Interviewer: The target is tRNA (cytidine(34)-2'-O)-methyltransferase from a Paracoccaceae bacterium.

Target sequence: MTRKLHLAAFQTDFAHNLGSMIRLCACFGVTLDIIEPCGFPLSQKSLKEAALDYSDQCEMILHSDWSEFKEYSKNRRLILLSTKAKRSLWDFNFNLNDTLIMGRETQGVPDYVLDQCDSAVTIPMPGGGRSLNVAISAGIAISEATRKLKFK

Starting minibinder: IKYPEGRYKGLSPELREFLLELREKYRGGEKVDVEKMYEKVKKLLPPEKAERVRELLRELREASGKPYSEPHRRYLRILEEIRR

Predicted structure:
Amino acid sequence: MTRKLHLAAFQTDFAHNLGSMIRLCACFGVTLDIIEPCGFPLSQKSLKEAALDYSDQCEMILHSDWSEFKEYSKNRRLILLSTKAKRSLWDFNFNLNDTLIMGRETQGVPDYVLDQCDSAVTIPMPGGGRSLNVAISAGIAISEATRKLKFK
Amino acid sequence: IKYPEGRYKGLSPELREFLLELREKYRGGEKVDVEKMYEKVKKLLPPEKAERVRELLRELREASGKPYSEPHRRYLRILEEIRR
């Protein structure tokens, strides 16, 4: 059946970050799950401004809240990208039926979301930075997952 | 953009279409025409439920221009009322 990665954006605060993730998913052939509410209206105009032509190339699924997303994804493994996770992204073994979840830009995800994810991974930051931009983090994670799934 | 079946399961096609039309309006920043939407839903629901939905439509209209989470929350109230 499907067998392709999903990226899930949890309540993204800023349109430009969502636009970058739309572009990422279009380029990588990844489905984007948008978990509402975002910090901005999800008008067709705002999506086109943020992602230009890529908004037409990305399969996007718009979930009204976490509960709806969880039910939709009940047969998928949910992998949270979090600076608080102990497991390195580099050591994680991905499956084609995985969904990588990105939290809000500053607040991450609430505990009830964390508690319902199957695993959590972090991007190691040997330079000592506190965090990365959410869209940059998504790019790193999707690239790594794609590389591991296509090449060993 | 796709919408999962999720909470729309078990609803008639007409009620699902009503709810998705309503969702598209506030998602696009549009102010809801309460009476126009009420006339659409009135014939799809028992009278008491239709009146409760009409009041919730007024709340959704009043949420126009507020932070996006507010009209979104009001939409979810309408969805839940229709599902009950």
């Amino acid at each position: 059946m499907t067998r392709k990665l999903h990226l899930a954006a949890f309540q993204t605060d800023f349109a430009h970050n969502l636009g970058s993730m739309i572009r990422l998913c279009a380029c990588f052939g990844v489905t984007l799950d948008i978990i509402e509410p975002c910090g901005f209206p999800l008008s067709q105009k705002s999506l086109k401004e943020a992602a230009l032509d890529y908004s037409d190339q990305c399969e996007m699924i718009l979930h009204s809240d976490w509960s709806e997303f969880k039910e939709y994804s009940k047969n998928r493994r949910l992998i949270l990208l979090s600076t608080k996770a102990k497991r390195s992204l580099w050591d994680f073994n991905f499956n084609l039926n995985d969904t990588l979840i990105m939290g809000r830009e500053t607040q991450g995800v609430p505990d009830y979301v964390l508690d319902q994810c199957d695993s959590a991974v972090t991007i190691p930051m040997p330079g000592g930075g506190r965090s990365l931009n959410v869209a940059i983090s998504a790019g790193i994670a999707i690239s790594e997952a794609t590389r591991k799934l296509k090449f060993k | 953009i796709k919408y999962p079946e999720g909470r729309y399961k078990g609803l008639s096609p007409e009620l699902r279409e009503f709810l998705l039309e309503l969702r598209e309006k506030y998602r696009g920043g549009e102010k809801v025409d309460v009476e126009k939407m009420y006339e659409k839903v009135k014939k799809l629901l028992p009278p008491e439920k239709a009146e409760r939905v009409r009041e919730l439509l007024r709340e959704l209209r009043e949420a126009s221009g507020k932070p996006y989470s507010e009209p979104h929350r009001r939409y979810l109230r309408i969805l839940e009322e229709i599902r009950r």

Designer: All structures and binding effects here are model predictions, not experimental findings.

Interviewer: The binder's R23, in helix 1, forms a salt bridge with target E36 and hydrogen-bonds to target L62's backbone. Its S69, in helix 4, touches target P37. Does predicted binding rise with R23K and S69K?

Designer: No, it falls. K69 still touches target P37. K23 keeps the salt bridge but loses the backbone bond, perhaps because lysine has fewer hydrogen-bond donors than arginine.

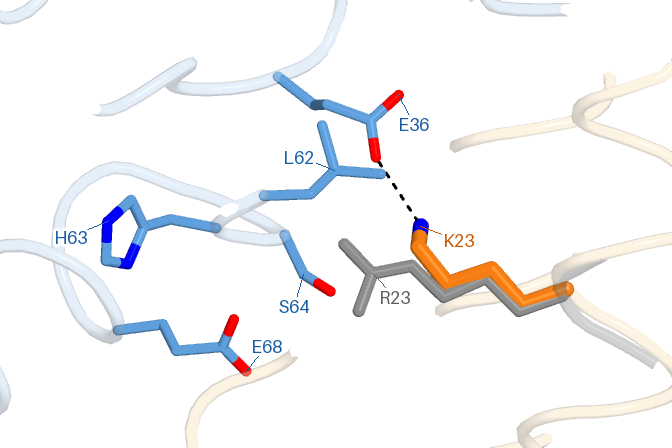
R23K near target E36 and L62, with the old side chain gray, the new one orange and target residues blue. Dashes in these pictures mark polar contacts in a single prediction; some don't hold up in repeat predictions, and the text doesn't count them.

Interviewer: In the binder's opening loop, I1 touches target M60 and L62, and R7 pairs with target D65. Its helix 4 residue L76 grazes target S64 and D65. True or false: I1T, R7A and L76F weaken predicted binding.

Designer: True, greatly. The binder has no reliable placement. Losing a hydrophobic contact and a charge pair could both matter.

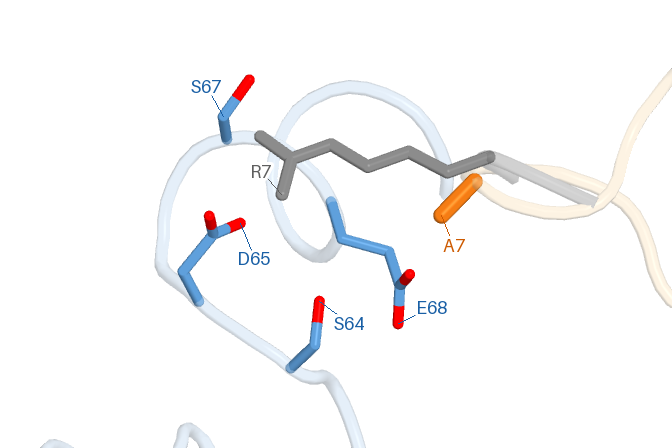
R7A, overlaid on the earlier pose, near target D65.

Interviewer: Binder K2, in that loop, pairs with target E59 and makes backbone bonds to target M60 and L62. Is the predicted effect of K2I with R23V, which replaces target E36's partner, positive, negative or null?

Designer: Strongly negative, with no dependable pose. Neither hydrophobic replacement can form a salt bridge, which probably hurts on this acidic surface.

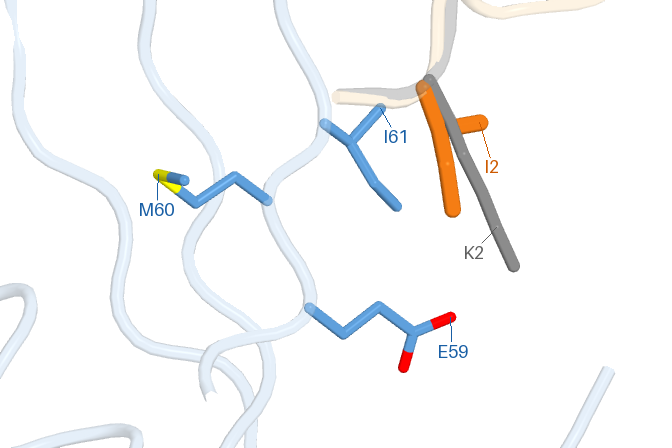
K2I near target E59, M60 and I61.

Interviewer: The binder's loop residue Y3 rests on target L62. Its Y68, in helix 4, hydrogen-bonds to target E36 and lies against target F40 and P41. Is predicted binding worse or better with Y3L and Y68K?

Designer: Far worse, and the placement is uncertain. Both rings may supply flat contact surfaces that the replacements lack.

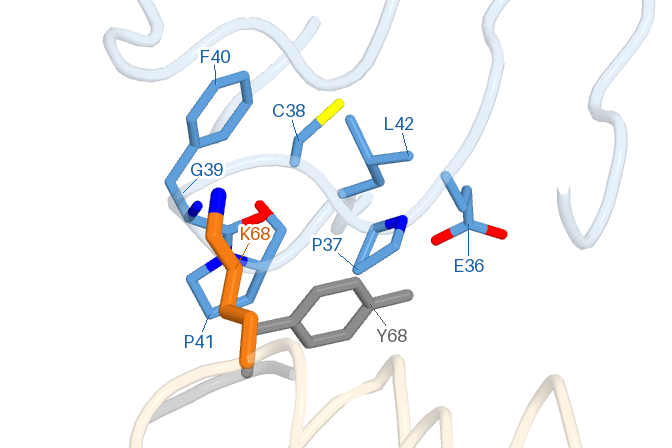
Y68K, overlaid on the earlier pose, near target E36, F40 and P41.

Interviewer: Binder K2, R7 and S69 meet target E59, D65 and P37, respectively. Is K2R, R7K and S69Q a predicted upgrade?

Designer: Yes, and all three carry forward. R2 keeps lysine's contacts. K7 retains the salt bridge, adding hydrogen bonds to target S67 and E68. The longer Q69 bonds to target C38's backbone, and binder I1 now touches target L47. The added bonds plausibly help, though no mutation is isolated.

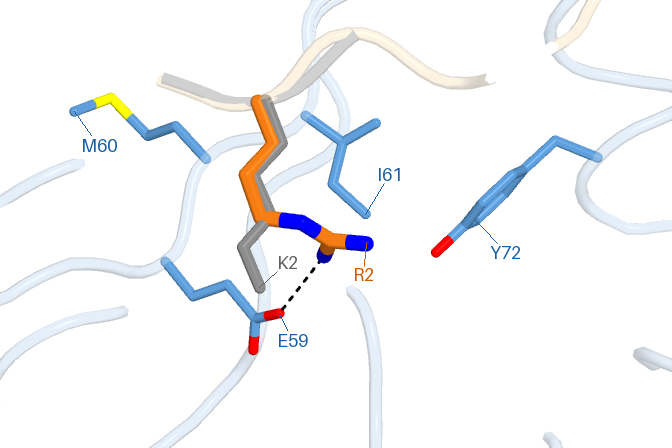
K2R near target E59, M60 and I61.

Interviewer: Binder K7 now engages target D65, S67 and E68, while its G28, in helix 1, only brushes target S43. Is the K7Y, G28N mutant predicted to bind worse than the running best?

Designer: No, better, and it becomes the running best. Y7 gives up the salt bridge but lies along target S64, D65 and E68, hydrogen-bonding to the latter two. N28 touches target S43 and bonds to target Q44's backbone. Binder R23 also gains a bond to target S64. Broader contact may outweigh the lost charge.

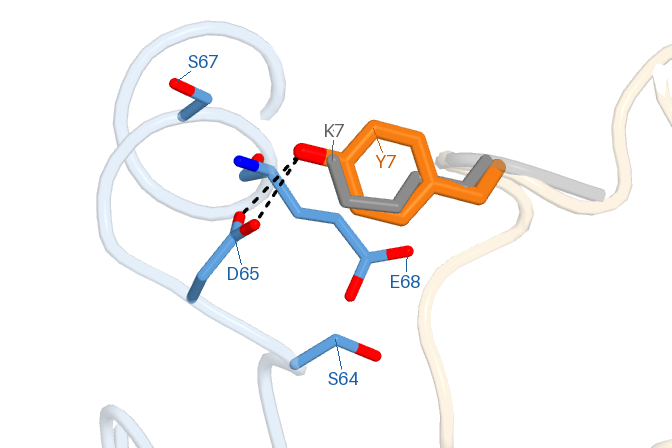
K7Y near target S64, D65, S67 and E68.

Interviewer: Binder N28 meets target S43 and Q44, and binder L76 skims target S64 and D65. Does predicted binding rise with N28M and L76H?

Designer: No, it falls sharply, leaving no trustworthy pose. Methionine cannot replace the amide's hydrogen bond, though histidine could share the blame.

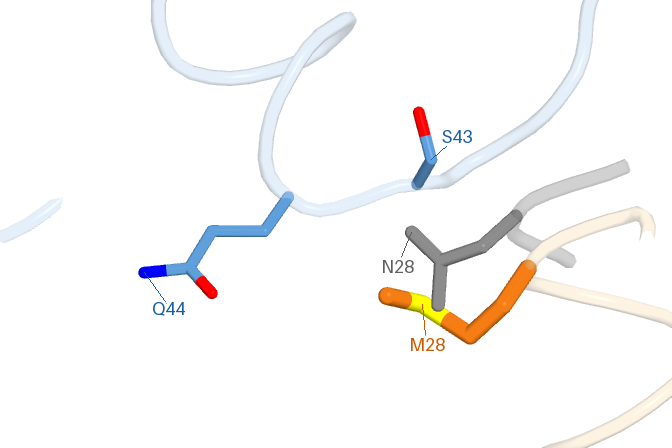
N28M near target S43 and Q44.

Interviewer: The binder's loop residue P4 nestles against target I61, H63, E68 and Y72. Its Y7 bonds to target D65, and its R23 to target E36, L62 and S64. True or false: P4A, Y7F and R23E weaken predicted binding.

Designer: True, greatly. A4 keeps only target Y72 of proline's partners, though it adds a backbone bond to target L62. F7 loses the hydrogen bonds, and E23 makes no lasting contact, probably repelled by target E36. Binder R2 also loses its salt bridge.

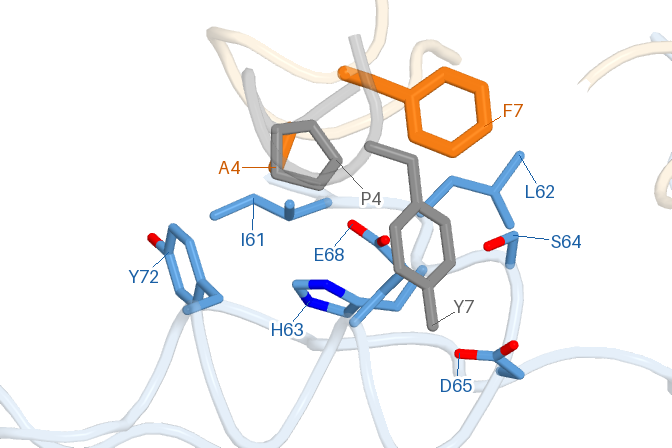
P4A and Y7F near target I61, H63, D65, E68 and Y72.

Interviewer: Binder R27, in helix 1, bonds to the backbone of target L42 and S43. Binder I1 touches target L47, M60 and L62, and binder Y68 bonds to target E36. What is the predicted effect of I1V, R27V and Y68F?

Designer: Strongly negative, with no settled placement. Each replacement trims a contacting side chain, so the losses may add up.

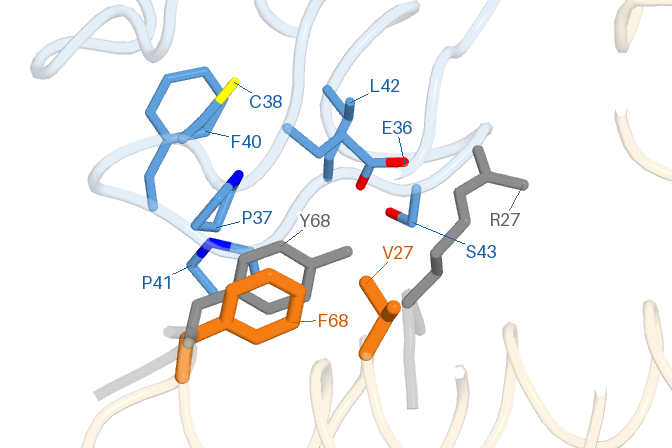
Y68F and R27V near target E36, P41, L42 and S43.

Interviewer: Binder R2 pairs with target E59, and binder Y68 meets target E36, F40 and P41. Is predicted binding worse or better with R2K and Y68F?

Designer: Worse. K2 keeps the salt bridge and backbone bonds. F68 stays against target F40 and P41 but loses target E36. That points to the missing hydroxyl, without excluding a cost from lysine.

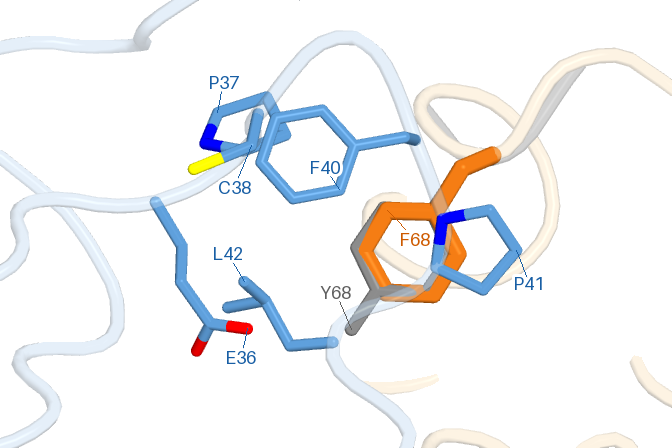
Y68F near target E36, F40 and P41.

Interviewer: Binder R23 and Y68 both engage target E36. Is R23E with Y68P a predicted upgrade?

Designer: No, a steep downgrade without a credible pose. An acid likely repels target E36, while proline removes the ring and may distort helix 4.

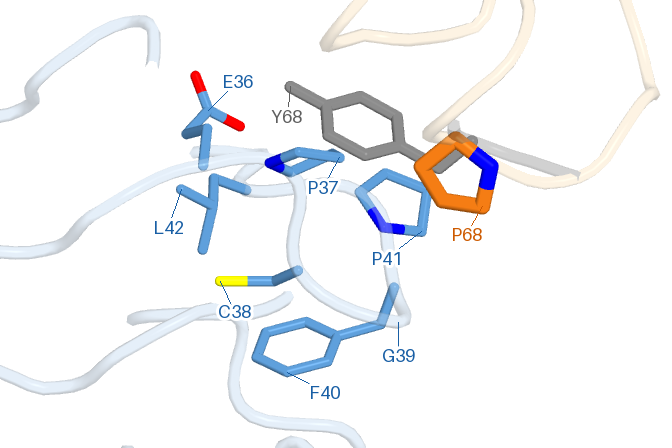
Y68P, overlaid on the earlier pose, near target E36, F40 and P41.

Interviewer: Binder Y3 and R27 both touch target L62, and R27 bonds to target L42 and S43. Is the Y3K, R27I mutant predicted to bind worse?

Designer: Yes, far worse. K3 gains hydrogen bonds and a salt bridge to target E68. However, I27 touches target P41 and S43 without hydrogen bonding, and binder Y7 loses target S64 and D65. The new bonds apparently cannot compensate.

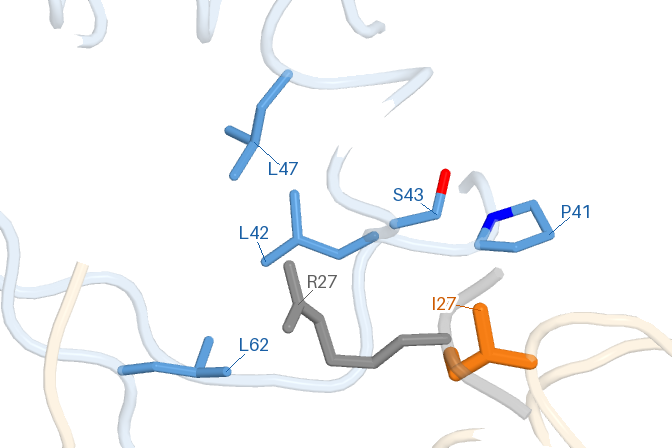
R27I near target P41, L42, S43 and L62.

Interviewer: Binder Y3 rests on target L62. Binder Y26, in helix 1, just reaches target E36, and binder L76 grazes target S64 and D65. Does predicted binding rise with Y3I, Y26H and L76Y?

Designer: No, it drops steeply. I3 hardly reaches target L62, and H26 has no stable contact. Y76 bonds to target D65 and E68, but binder Y7 loses its D65 bond, suggesting the tyrosines compete.

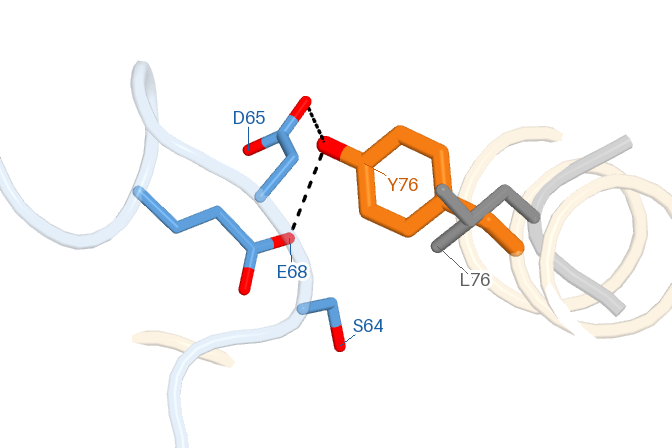
L76Y near target S64, D65 and E68.

Interviewer: Binder R2, N28 and Y68 bond to target E59, Q44 and E36, respectively. True or false: R2H, N28F and Y68F weaken predicted binding.

Designer: True, by a wide margin. H2 keeps its backbone bonds and both phenylalanines touch the target, but those side-chain bonds vanish. Nonpolar contact seems a poor substitute.

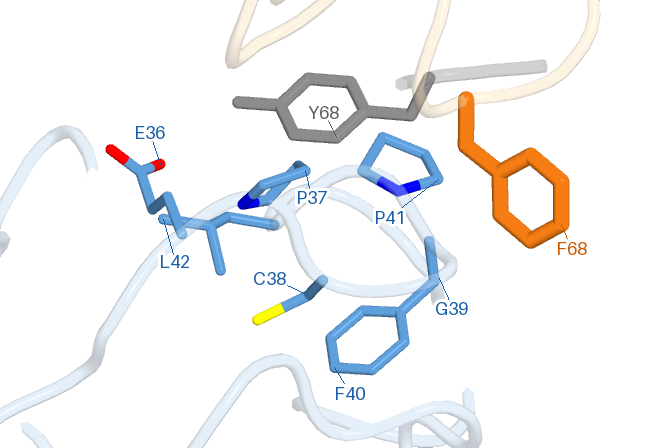
Y68F near target G39, F40 and P41.

Interviewer: Binder Y7 covers target S64, D65 and E68, and binder N28 meets target S43 and Q44. What is the predicted effect of Y7R and N28Q?

Designer: Strongly negative. Q28 preserves asparagine's contacts, while R7 holds only a salt bridge to target D65. Losing the ring's broad contact is a plausible cause.

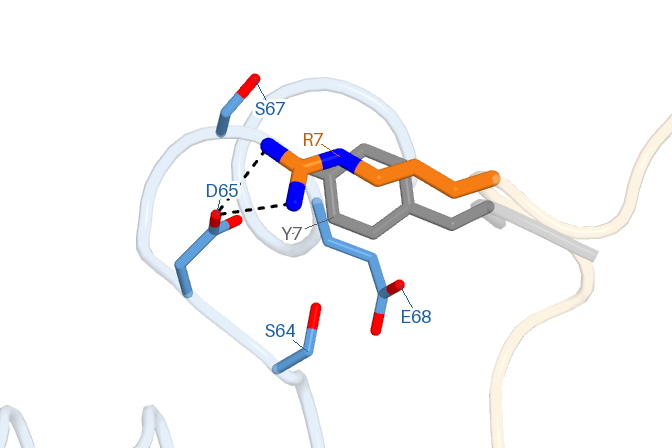
Y7R near target S64, D65 and E68.

Interviewer: Binder I1 sits against target L47, M60 and L62, and binder Y68 against target E36, F40 and P41. Is predicted binding worse or better with I1T and Y68W?

Designer: Far worse, with the pose unresolved. Threonine may be too polar for its patch, and tryptophan is bulkier and lacks tyrosine's hydroxyl.

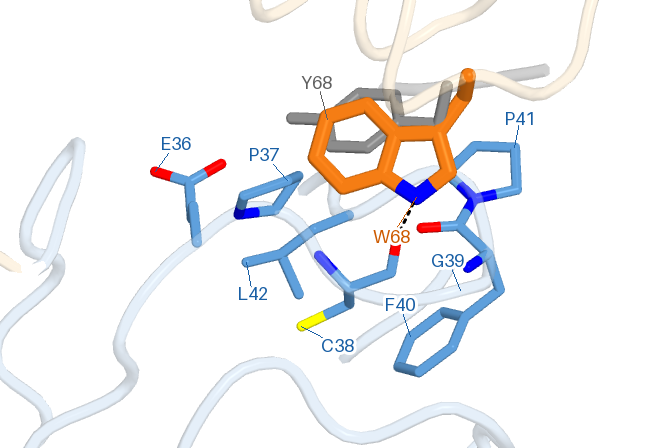
Y68W near target E36, F40 and P41.

Interviewer: Binder R2 pairs with target E59, while binder R27 and N28 bond to the backbone from target L42 to Q44. Is R2N, R27Y and N28D a predicted upgrade?

Designer: No, a large downgrade. N2 loses the salt bridge. Y27 bonds to target E36 and D28 to target S43 instead, and binder R23 loses its bonds to target L62 and S64. The rearranged network seems to fit less well.

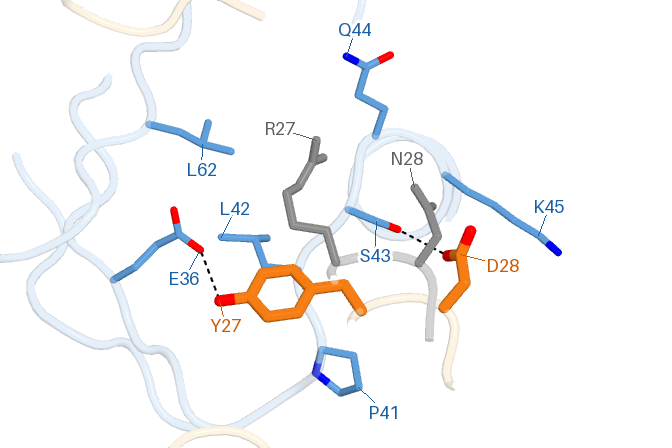
R27Y and N28D near target E36, L42, S43 and Q44.

Interviewer: Binder H72, in helix 4, touches target E36, P37 and S64, bonding to S64's backbone. Binder Y7 and N28 bond to target D65 and Q44, respectively. Is the Y7R, N28E, H72L mutant predicted to bind worse?

Designer: Yes, worse. L72 keeps the surface contacts but loses the bond, E28 retains asparagine's contacts, and binder R23 switches from target E36 to E68. R7 reaches target S64, D65 and E68 here, which may explain a milder loss than in the previous Y7R mutant.

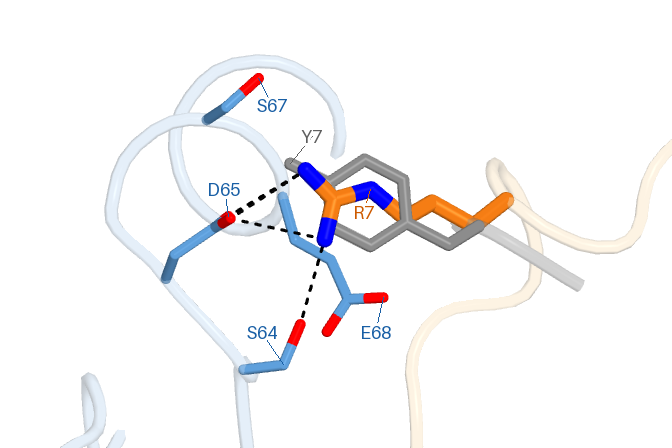
Y7R near target S64, D65 and E68.

Interviewer: Binder P4 fits against target I61, H63, E68 and Y72, and binder R23 links target E36, L62 and S64. Does predicted binding rise with P4I and R23Q?

Designer: No, it falls sharply, and the placement is unreliable. Glutamine lacks arginine's charge, and isoleucine may loosen the loop.

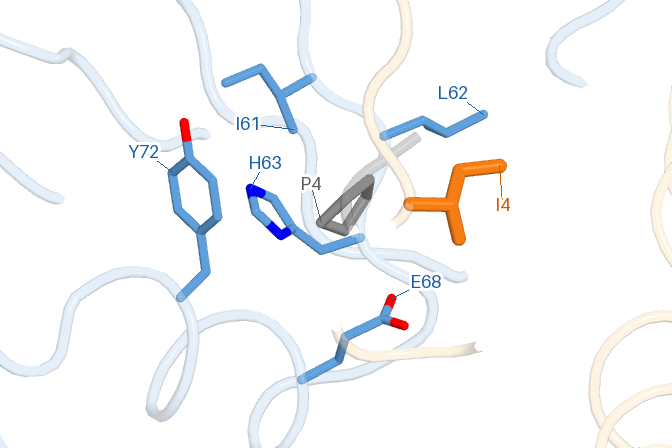
P4I, overlaid on the earlier pose, near target I61, H63 and Y72.

Interviewer: Which design comes out best overall?

Designer: The one carrying K2R, R7Y, G28N and S69Q relative to the start. Its predicted binding is far better, and its modelled interface is confident.

Final sequence: IRYPEGYYKGLSPELREFLLELREKYRNGEKVDVEKMYEKVKKLLPPEKAERVRELLRELREASGKPYQEPHRRYLRILEEIRR

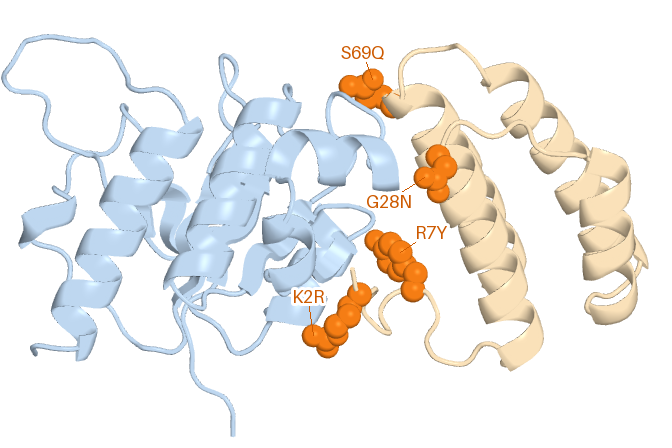
The final complex, target pale blue and binder pale orange, with side chains that differ from the start as orange spheres.

Interviewer: What does this target want from a binder?

Designer: Every mutant combines mutations, so individual preferences are inferences. In the binder's opening loop, the predictions favor hydrophobic I1 and Y3 against target L62, and a positive residue at 2 that pairs with target E59 while its backbone bonds to the target's strand. They favor compact P4 against target I61 and Y72, and Y7 lying across target S64, D65 and E68.

In the binder's helices, they favor R23 and Y68 bonding to target E36, with the tyrosine ring against target F40 and P41. Binder R27, N28, Q69 and H72 supply polar side chains that reach the target's exposed backbone.

The predictions argue against replacing either helix 1 arginine, especially with an acid at 23, against dropping the hydroxyl at 7 or 68, and against large rings at 76. New contacts that displace this hydrogen-bond network are not expected to pay.